A phenylalanine on one helix of the target, the sulfur reduction protein DsrE from Shewanella, stood out in the binding site: side chains from both contacting helices of a 65-residue minibinder gathered around its ring.

Target sequence: MKQIAVIFRTAPHRNGKAREGLEFALLAANLDQQVSLIFLDEGIFNLLAAQQPELIGNKDYIASFKAVDFYDIEPVLVAEEALAKFSLTQADLLYPASVSNAASIQQHLQSVDEVLVF

Starting binder: SLKETIEFMERKYNRLSSKYKKLKKESDPKSEIDQAVLKILKDHLIIAAKAIKELKEEYEREQNQ

Structure prediction before any mutation:
């Protein structure tokens, strides 16, 4: 069983990367892989916009994000440094991600078999 | 091992199938978001079933050597 970390570094509306990353994560988790999600930098805005379709305007992205709860995708991590940079806390997030420091995120990334960035 | 991979994927399939059936029963047929989620789950169940079948056939070939 391979472990894959999927990192989101870009906001949800920039270039379709978040949608591509979510679609990959769901397909991988549906098969023989253990998937984790990590939100860094502007990627943390995916955790704000996922429940507000009028802000994004893309029901396929929203449906993909809602589908995450149906798979055994864990952990779901958000960088505390990114939250602090944009003056956000875990209470501002519309998806229950675990706030993690850089050392914990690095340790997790070193423990998985593959890392993909979107 | 191949047997362990099959068992792992079967457990995931059964859990996803149960969640799909529950959502289908409880969903709002007029909700475009609910219907889009159901389609994702259904398409993935079909994909997983095919993958499991192929792995089982490979496992049987290994047992017959």
């Amino acid at each position: 069983m391979k472990q894959i970390a999927v990192i989101f570094r870009t906001a949800p509306h920039r270039n379709g990367k978040a949608r591509e990353g979510l679609e990959f994560a769901l397909l991988a988790a549906n098969l023989d892989q253990q998937v984790s999600l990590i939100f860094l930098d502007e990627g943390i805005f995916n955790l704000l916009a996922a429940q507000q379709p009028e802000l994004i305007g893309n029901k396929d992205y929203i449906a993909s994000f809602k589908a995450v709860d149906f798979y055994d995708i864990e952990p779901v991590l958000v960088a505390e440094e990114a939250l602090a940079k944009f003056s956000l806390t875990q209470a501002d997030l519309l998806y229950p991600a675990s706030v993690s420091n850089a050392a914990s995120i690095q340790q997790h990334l070193q423990s998985v078999d593959e890392v993909l960035v979107f | 091992s191949l047997k362990e991979t099959i068992e792992f994927m079967e457990r995931k399939y059964n859990r996803l199938s149960s969640k799909y059936k529950k959502l289908k029963k409880e969903s709002d047929p007029k909700s475009e978001i609910d219907q889009a989620v159901l389609k994702i789950l259904k398409d993935h169940l079909i994909i997983a079933a095919k993958a499991i079948k192929e792995l089982k056939e490979e496992y049987e070939r290994e047992q017959n050597q």

That residue, F70, and its neighbour Y71 formed an aromatic patch covered by binder residues L16, K19, L23, V37 and L41. The binder's first helix also reached the target's acidic loop residues D32 and D72, while its second ran from target K59 past A63 to L27 and N30. All structures and binding effects described here were computed, and would need confirming by experiment. Each design was made from, and compared with, the best one so far, called the baseline.

## Design 1: I46K

Binder I46, on the second helix, had no lasting contact with the target. Once I46K was introduced, the binder was predicted to bind about as before. The lysine found no steady partner either, which probably explained why the added charge mattered so little. The substitution was not kept.

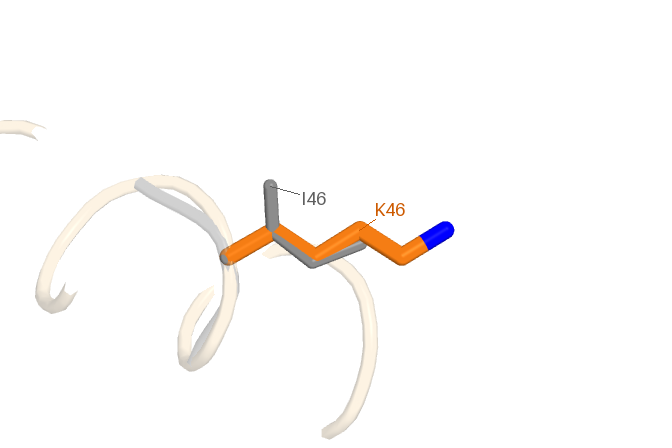
I46K is shown with the old side chain in gray and the new in orange; target residues, blue in the close-ups, are here too distant to be drawn. Here and below, any dashes link polar atoms that lie close in one sampled model; only those that persist from model to model count as bonds in the text.

## Design 2: E32L

E32L replaced a second-helix glutamate that formed a salt bridge with target K59. The prediction for this variant was far weaker binding. It could not be placed reliably on the target, so its contacts were unknown. Leucine cannot pair with a charge, and the starting sequence may have relied on that pairing, although such dependence can vary with the rest of an interface. E32 was retained.

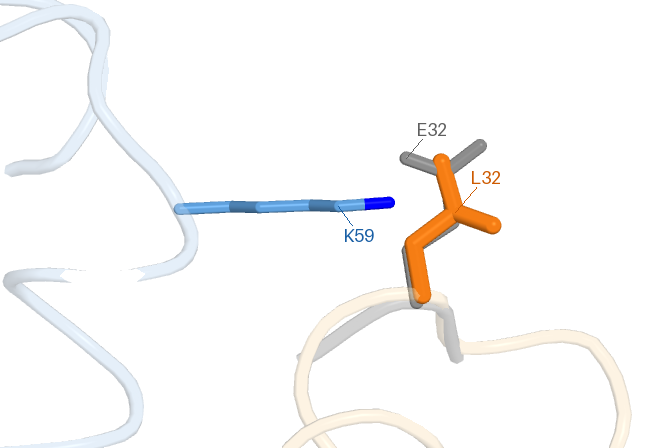
E32L is shown beside target K59, with the variant laid onto the baseline's pose.

## Design 3: F8Y and H44I

Binder F8 rested against target M1 and D32. Binder H44 lay against L26, L27 and N30, with a backbone hydrogen bond to N30 and a hydrogen bond to Y71. The computed estimate was that F8Y and H44I together greatly weakened binding, and no dependable arrangement emerged. Isoleucine lacks the flat ring and hydrogen-bonding nitrogens of histidine, which made H44I a plausible cause, but its effect could not be separated from that of F8Y. Both were dropped.

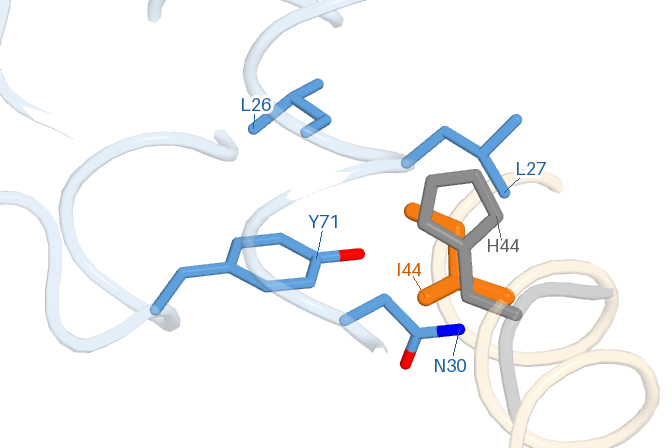
H44I is superimposed on the baseline's pose among target L26, L27, N30 and Y71.

## Design 4: M9I

On the first helix, binder M9 touched target L31 and D32. With M9I in place, the binder was expected to hold the target more loosely. Isoleucine touched the same residues, so the contacts did not explain the loss. A side chain branched close to the backbone may have fitted less comfortably than flexible methionine, which stayed.

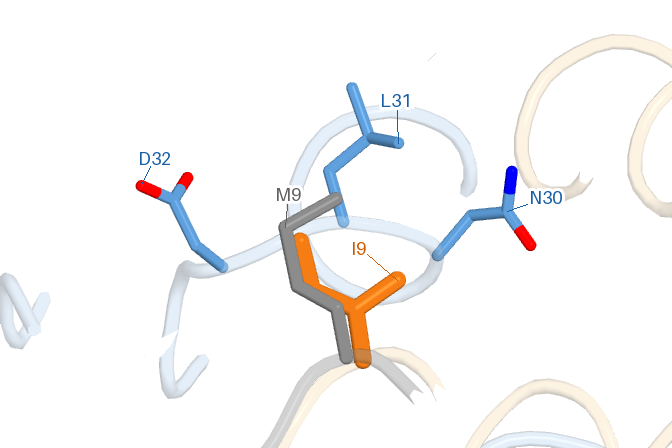
M9I is shown with target N30, L31 and D32.

## Design 5: A36K

A36K lengthened a second-helix residue that only grazed target A63. The modelled result was better binding. The lysine lay along target K59, D60 and A63 and formed a salt bridge with D60, while binder E32 gained packing against K59. Lysine probably served twice over, its hydrocarbon stem covering surface that alanine could not reach and its charged tip meeting an acid. This design became the baseline.

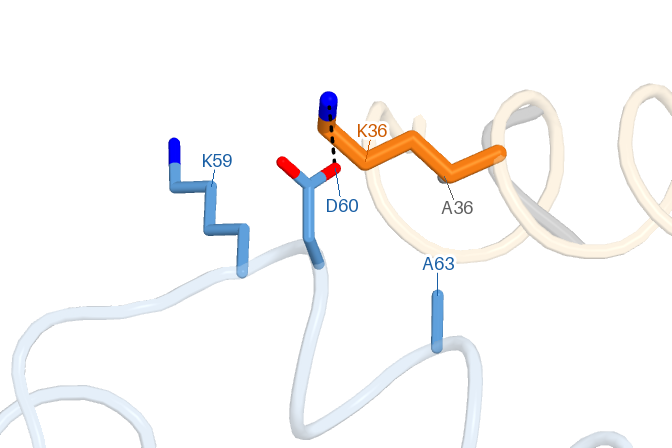
A36K is shown with target K59, D60 and A63.

## Design 6: F8Q, I33V and L41V

In the baseline, binder F8 touched target M1 and D32, I33 touched K59, I62 and K66, and L41 touched F70 and Y71. The calculation suggested that F8Q, I33V and L41V left binding about unchanged. Q8 kept only M1, V33 exchanged K66 for A63, and V41 merely brushed Y71. These positions seemed to tolerate smaller side chains, although gains and losses could have cancelled. The baseline stood.

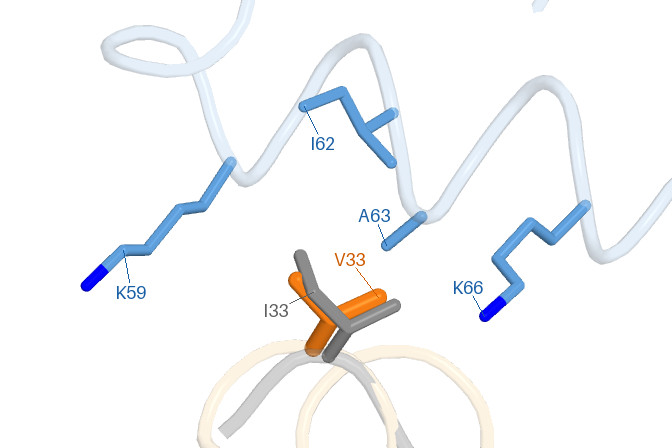
I33V is shown with target K59, I62, A63 and K66.

## Design 7: M9H, I33W and V37W

M9H altered the binder's contact with target L31 and D32. I33W and V37W replaced residues lying along a target helix, I33 against K59, I62 and K66, and V37 against A63, A67 and F70. Once all three were made, predicted binding became much looser, with no trustworthy bound position. Tryptophans one turn apart may have been too bulky for closely apposed helices, though the histidine could also have contributed. None was carried forward.

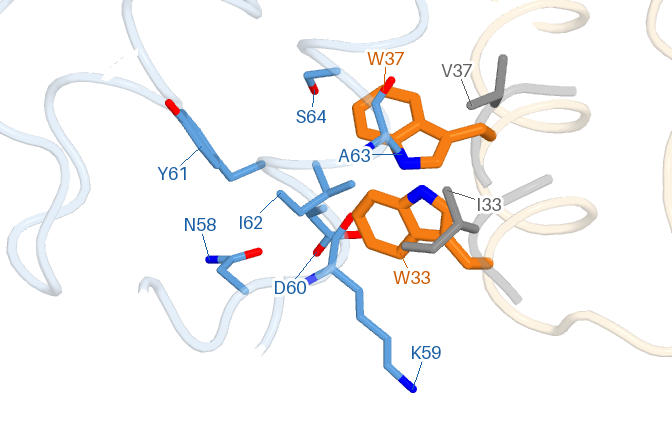
I33W and V37W are overlaid on the baseline's pose beside target residues N58 through S64.

## Design 8: E32D and L41Y

E32D shortened the binder acid that lay against target K59 and paired with its charge, while L41Y enlarged the leucine touching F70 and Y71. Here the forecast was far worse binding, and the variant's placement was too uncertain to assign contacts. Aspartate may have fallen short of the lysine, or tyrosine may have crowded the target's rings. The pair was set aside.

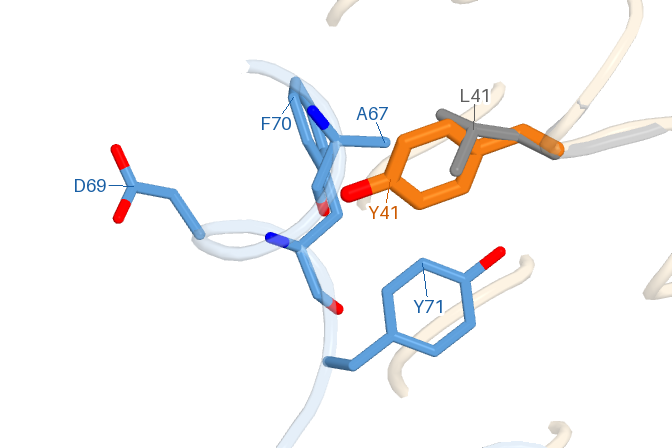
L41Y is laid onto the baseline's pose near target A67, D69, F70 and Y71.

## Design 9: R15K and L23F

On the first helix, binder R15 formed a salt bridge with target D72, and L23 touched F70. By the computed estimate, R15K and L23F strengthened binding. K15 and F23 kept those same partners. On the second helix, binder D34 gained a salt bridge with target K66, and packing against K66 passed from I33 to V37. Contact between aromatic rings or this small rearrangement might have helped, but neither substitution was tested alone. Both joined K36 in the new baseline.

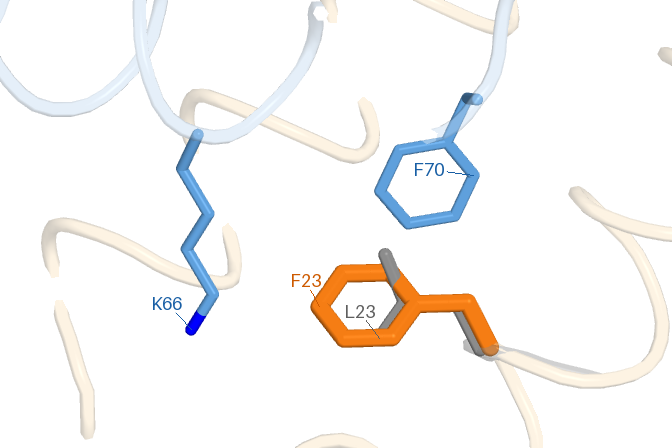
L23F is shown with target K66 and F70.

## Design 10: V37Y and I40L

Binder V37 now sat against target A63, K66, A67 and F70, and I40 against A63. After the substitutions V37Y and I40L, the binder was predicted to bind much more loosely, and no convincing complex was obtained. Alanines let a partner helix approach closely, so a large ring at position 37 may have forced the surfaces apart. That reading fitted the earlier V37W design, although neither aromatic substitution was made in isolation. The baseline was unchanged.

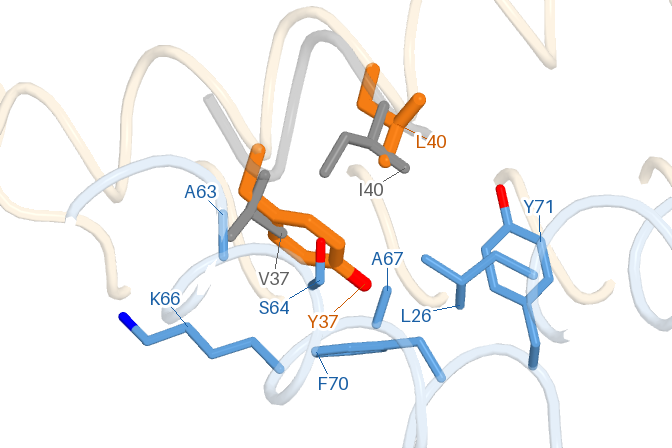
V37Y and I40L are shown with target residues including A63, K66, A67 and F70.

## Design 11: A48L

A48L enlarged a second-helix alanine that lightly touched target N30 and L31. The predicted upshot was worse binding. Leucine settled against N30, as did binder K12, and binder K19 gained a hydrogen bond to the F70 backbone. However, binder M9 lost L31 and D32, and K12 lost its hydrogen bond to the backbone of target Q33. The added bulk seemed to buy local contact at the expense of the neighbouring helix, and A48 was retained.

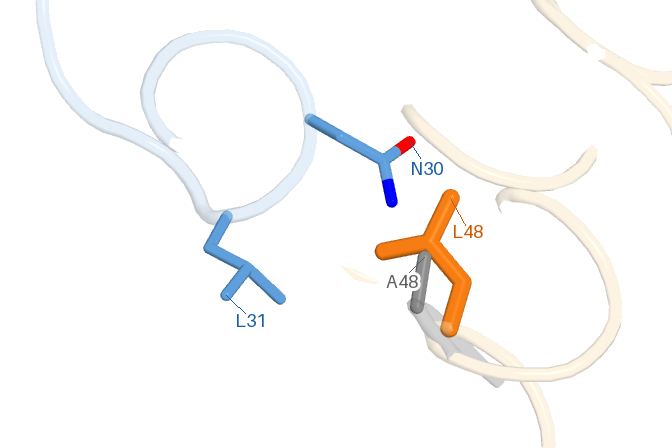
A48L is shown with target N30 and L31.

## Design 12: F8D, M9T and I33Q

Polar side chains replaced binder F8, which touched target M1 and D32, M9, which touched L31 and D32, and I33, which touched K59 and I62. The expectation from modelling was that F8D, M9T and I33Q weakened binding. D8 kept only M1, T9 scarcely reached its partners, and Q33 touched I62 and hydrogen-bonded to the A63 backbone. Binder T5 and K12 gained packing, but K36 and V37 lost some, and the salt bridge from D34 to target K66 disappeared. Reduced nonpolar contact and an acid near target D32 were both plausible causes. The design was discarded.

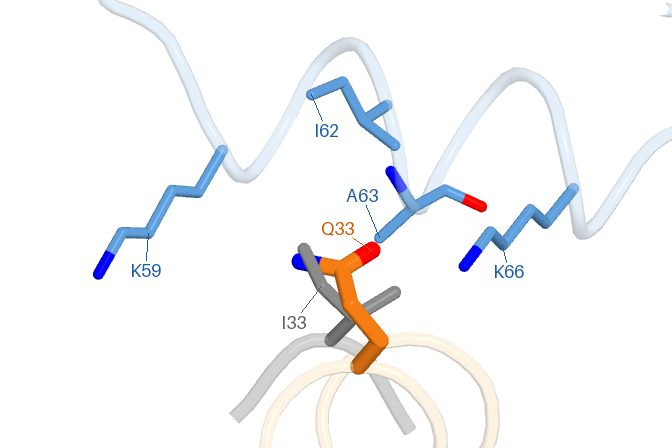
I33Q is shown with target K59, I62, A63 and K66.

## Design 13: F8L, E32L and I47Y

This design changed binder F8, beside target M1 and D32, E32, paired with K59, and I47, resting on L27. With F8L, E32L and I47Y installed, modelled binding remained much as before. L8 kept the phenylalanine's partners, L32 touched K59 without a salt bridge, Y47 moved to L31, and binder T5 gained contact with target D32. The E32 salt bridge was therefore apparently dispensable here, in contrast to design 2. The bridge from binder K36, acquired in the meantime, or the other substitutions may have compensated. The baseline remained in place.

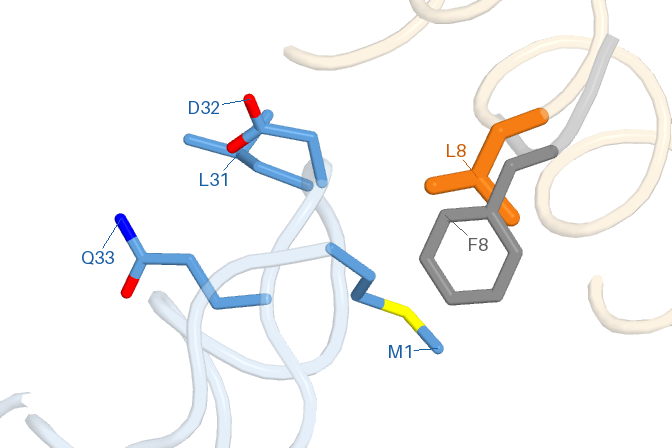
F8L is shown with target M1, L31, D32 and Q33.

## Design 14: L16F, H44R and I47D

Binder L16 covered target F70 and Y71, H44 lay among L26, L27, N30 and Y71, and I47 touched L27. For L16F, H44R and I47D together, the prediction was far poorer binding. F16 kept its aromatic partners. R44 hydrogen-bonded to N30 and touched N30 and Y71, but lost the leucines and the hydrogen bond to Y71, while D47 made no stable contact. Binder F8 and M9 also lost contacts, although K12 gained a salt bridge with target D32 and I33 regained K66. Charged side chains probably suited the target's leucine patch poorly. None of the three was kept.

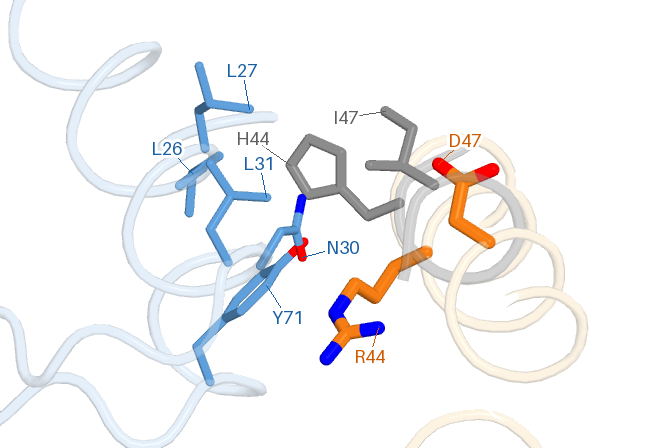
H44R and I47D are shown with target L26, L27, N30, L31 and Y71.

## Design 15: M9E

M9E put a glutamate where the binder's methionine touched target L31 and D32. The estimate was that it weakened predicted binding. E9 still touched D32, bringing like charges together, but no longer reached L31. Binder K12 also lost its hydrogen bond to the Q33 backbone, and I47 its contact with L27. Repulsion was a likely contributor, perhaps adding to a loss of fit like that suggested for M9I. Methionine was retained.

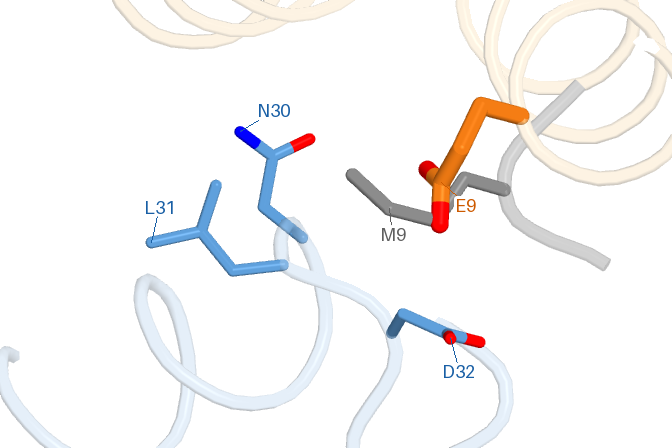
M9E is shown with target N30, L31 and D32.

## Design 16: F8R, K12H and F23V

Binder F8 lay against target M1 and D32, K12 hydrogen-bonded to the backbone of A29 and Q33, and F23 touched F70. Once F8R, K12H and F23V were introduced, the binder was predicted to bind more tightly. R8 formed a salt bridge with D32, H12 touched D32 and hydrogen-bonded to the backbone of A29 and N30, and V23 kept F70. Binder K19 gained a salt bridge with D72 and a hydrogen bond to the F70 backbone, and Y20 also reached F70. Meanwhile, binder M9 lost its target contacts and D34 its bridge to K66. Better pairing with the target's acids plausibly outweighed those losses, though no single substitution could be credited. All three were kept.

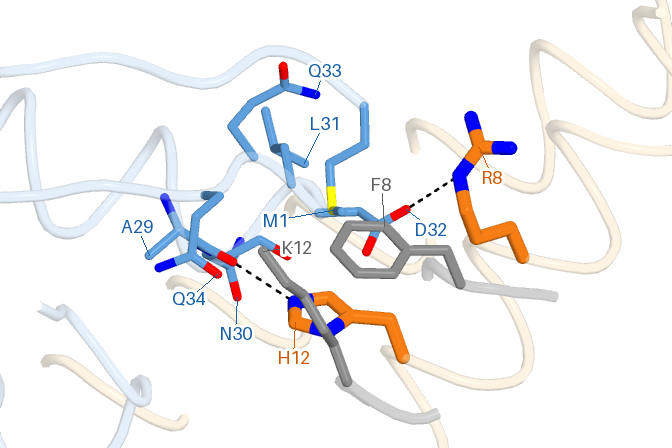
K12H and F8R are shown with target residues including A29, N30, D32 and Q33.

## What the predictions favored

Design 16 was the best overall. It carried F8R, K12H, R15K, L23V and A36K relative to the start, and was predicted to bind far better, with a confidently modelled interface.

Final binder: SLKETIERMERHYNKLSSKYKKVKKESDPKSEIDQKVLKILKDHLIIAAKAIKELKEEYEREQNQ

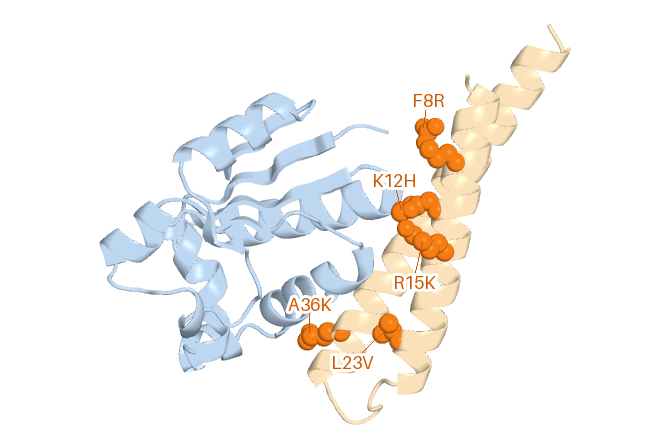
The whole final complex is shown with the target in pale blue, the binder in pale orange and the side chains that differ from the start as orange spheres.

The predictions favored a close-fitting nonpolar centre bordered by complementary charges. Binder L16, Y20, V23 and L41 covered the target's F70 and Y71 patch, while aliphatic I33, V37 and I40 followed the helix around A63. Positive side chains faced the target's acids: position 8 met D32, positions 15 and 19 met D72, and position 36 met D60. Binder E32 paired with K59, although the need for it depended on context. Histidines at 12 and 44 supplied hydrogen bonds around target N30, and H44 and I47 covered L26 and L27.

The predictions disfavored replacing binder M9, even though it ended without target contacts, and enlarging A48 to leucine. They also went against acids near target D32 and, on the evidence of combined substitutions only, against large aromatics at binder positions 37 and 41, an acid at 47 and the loss of H44.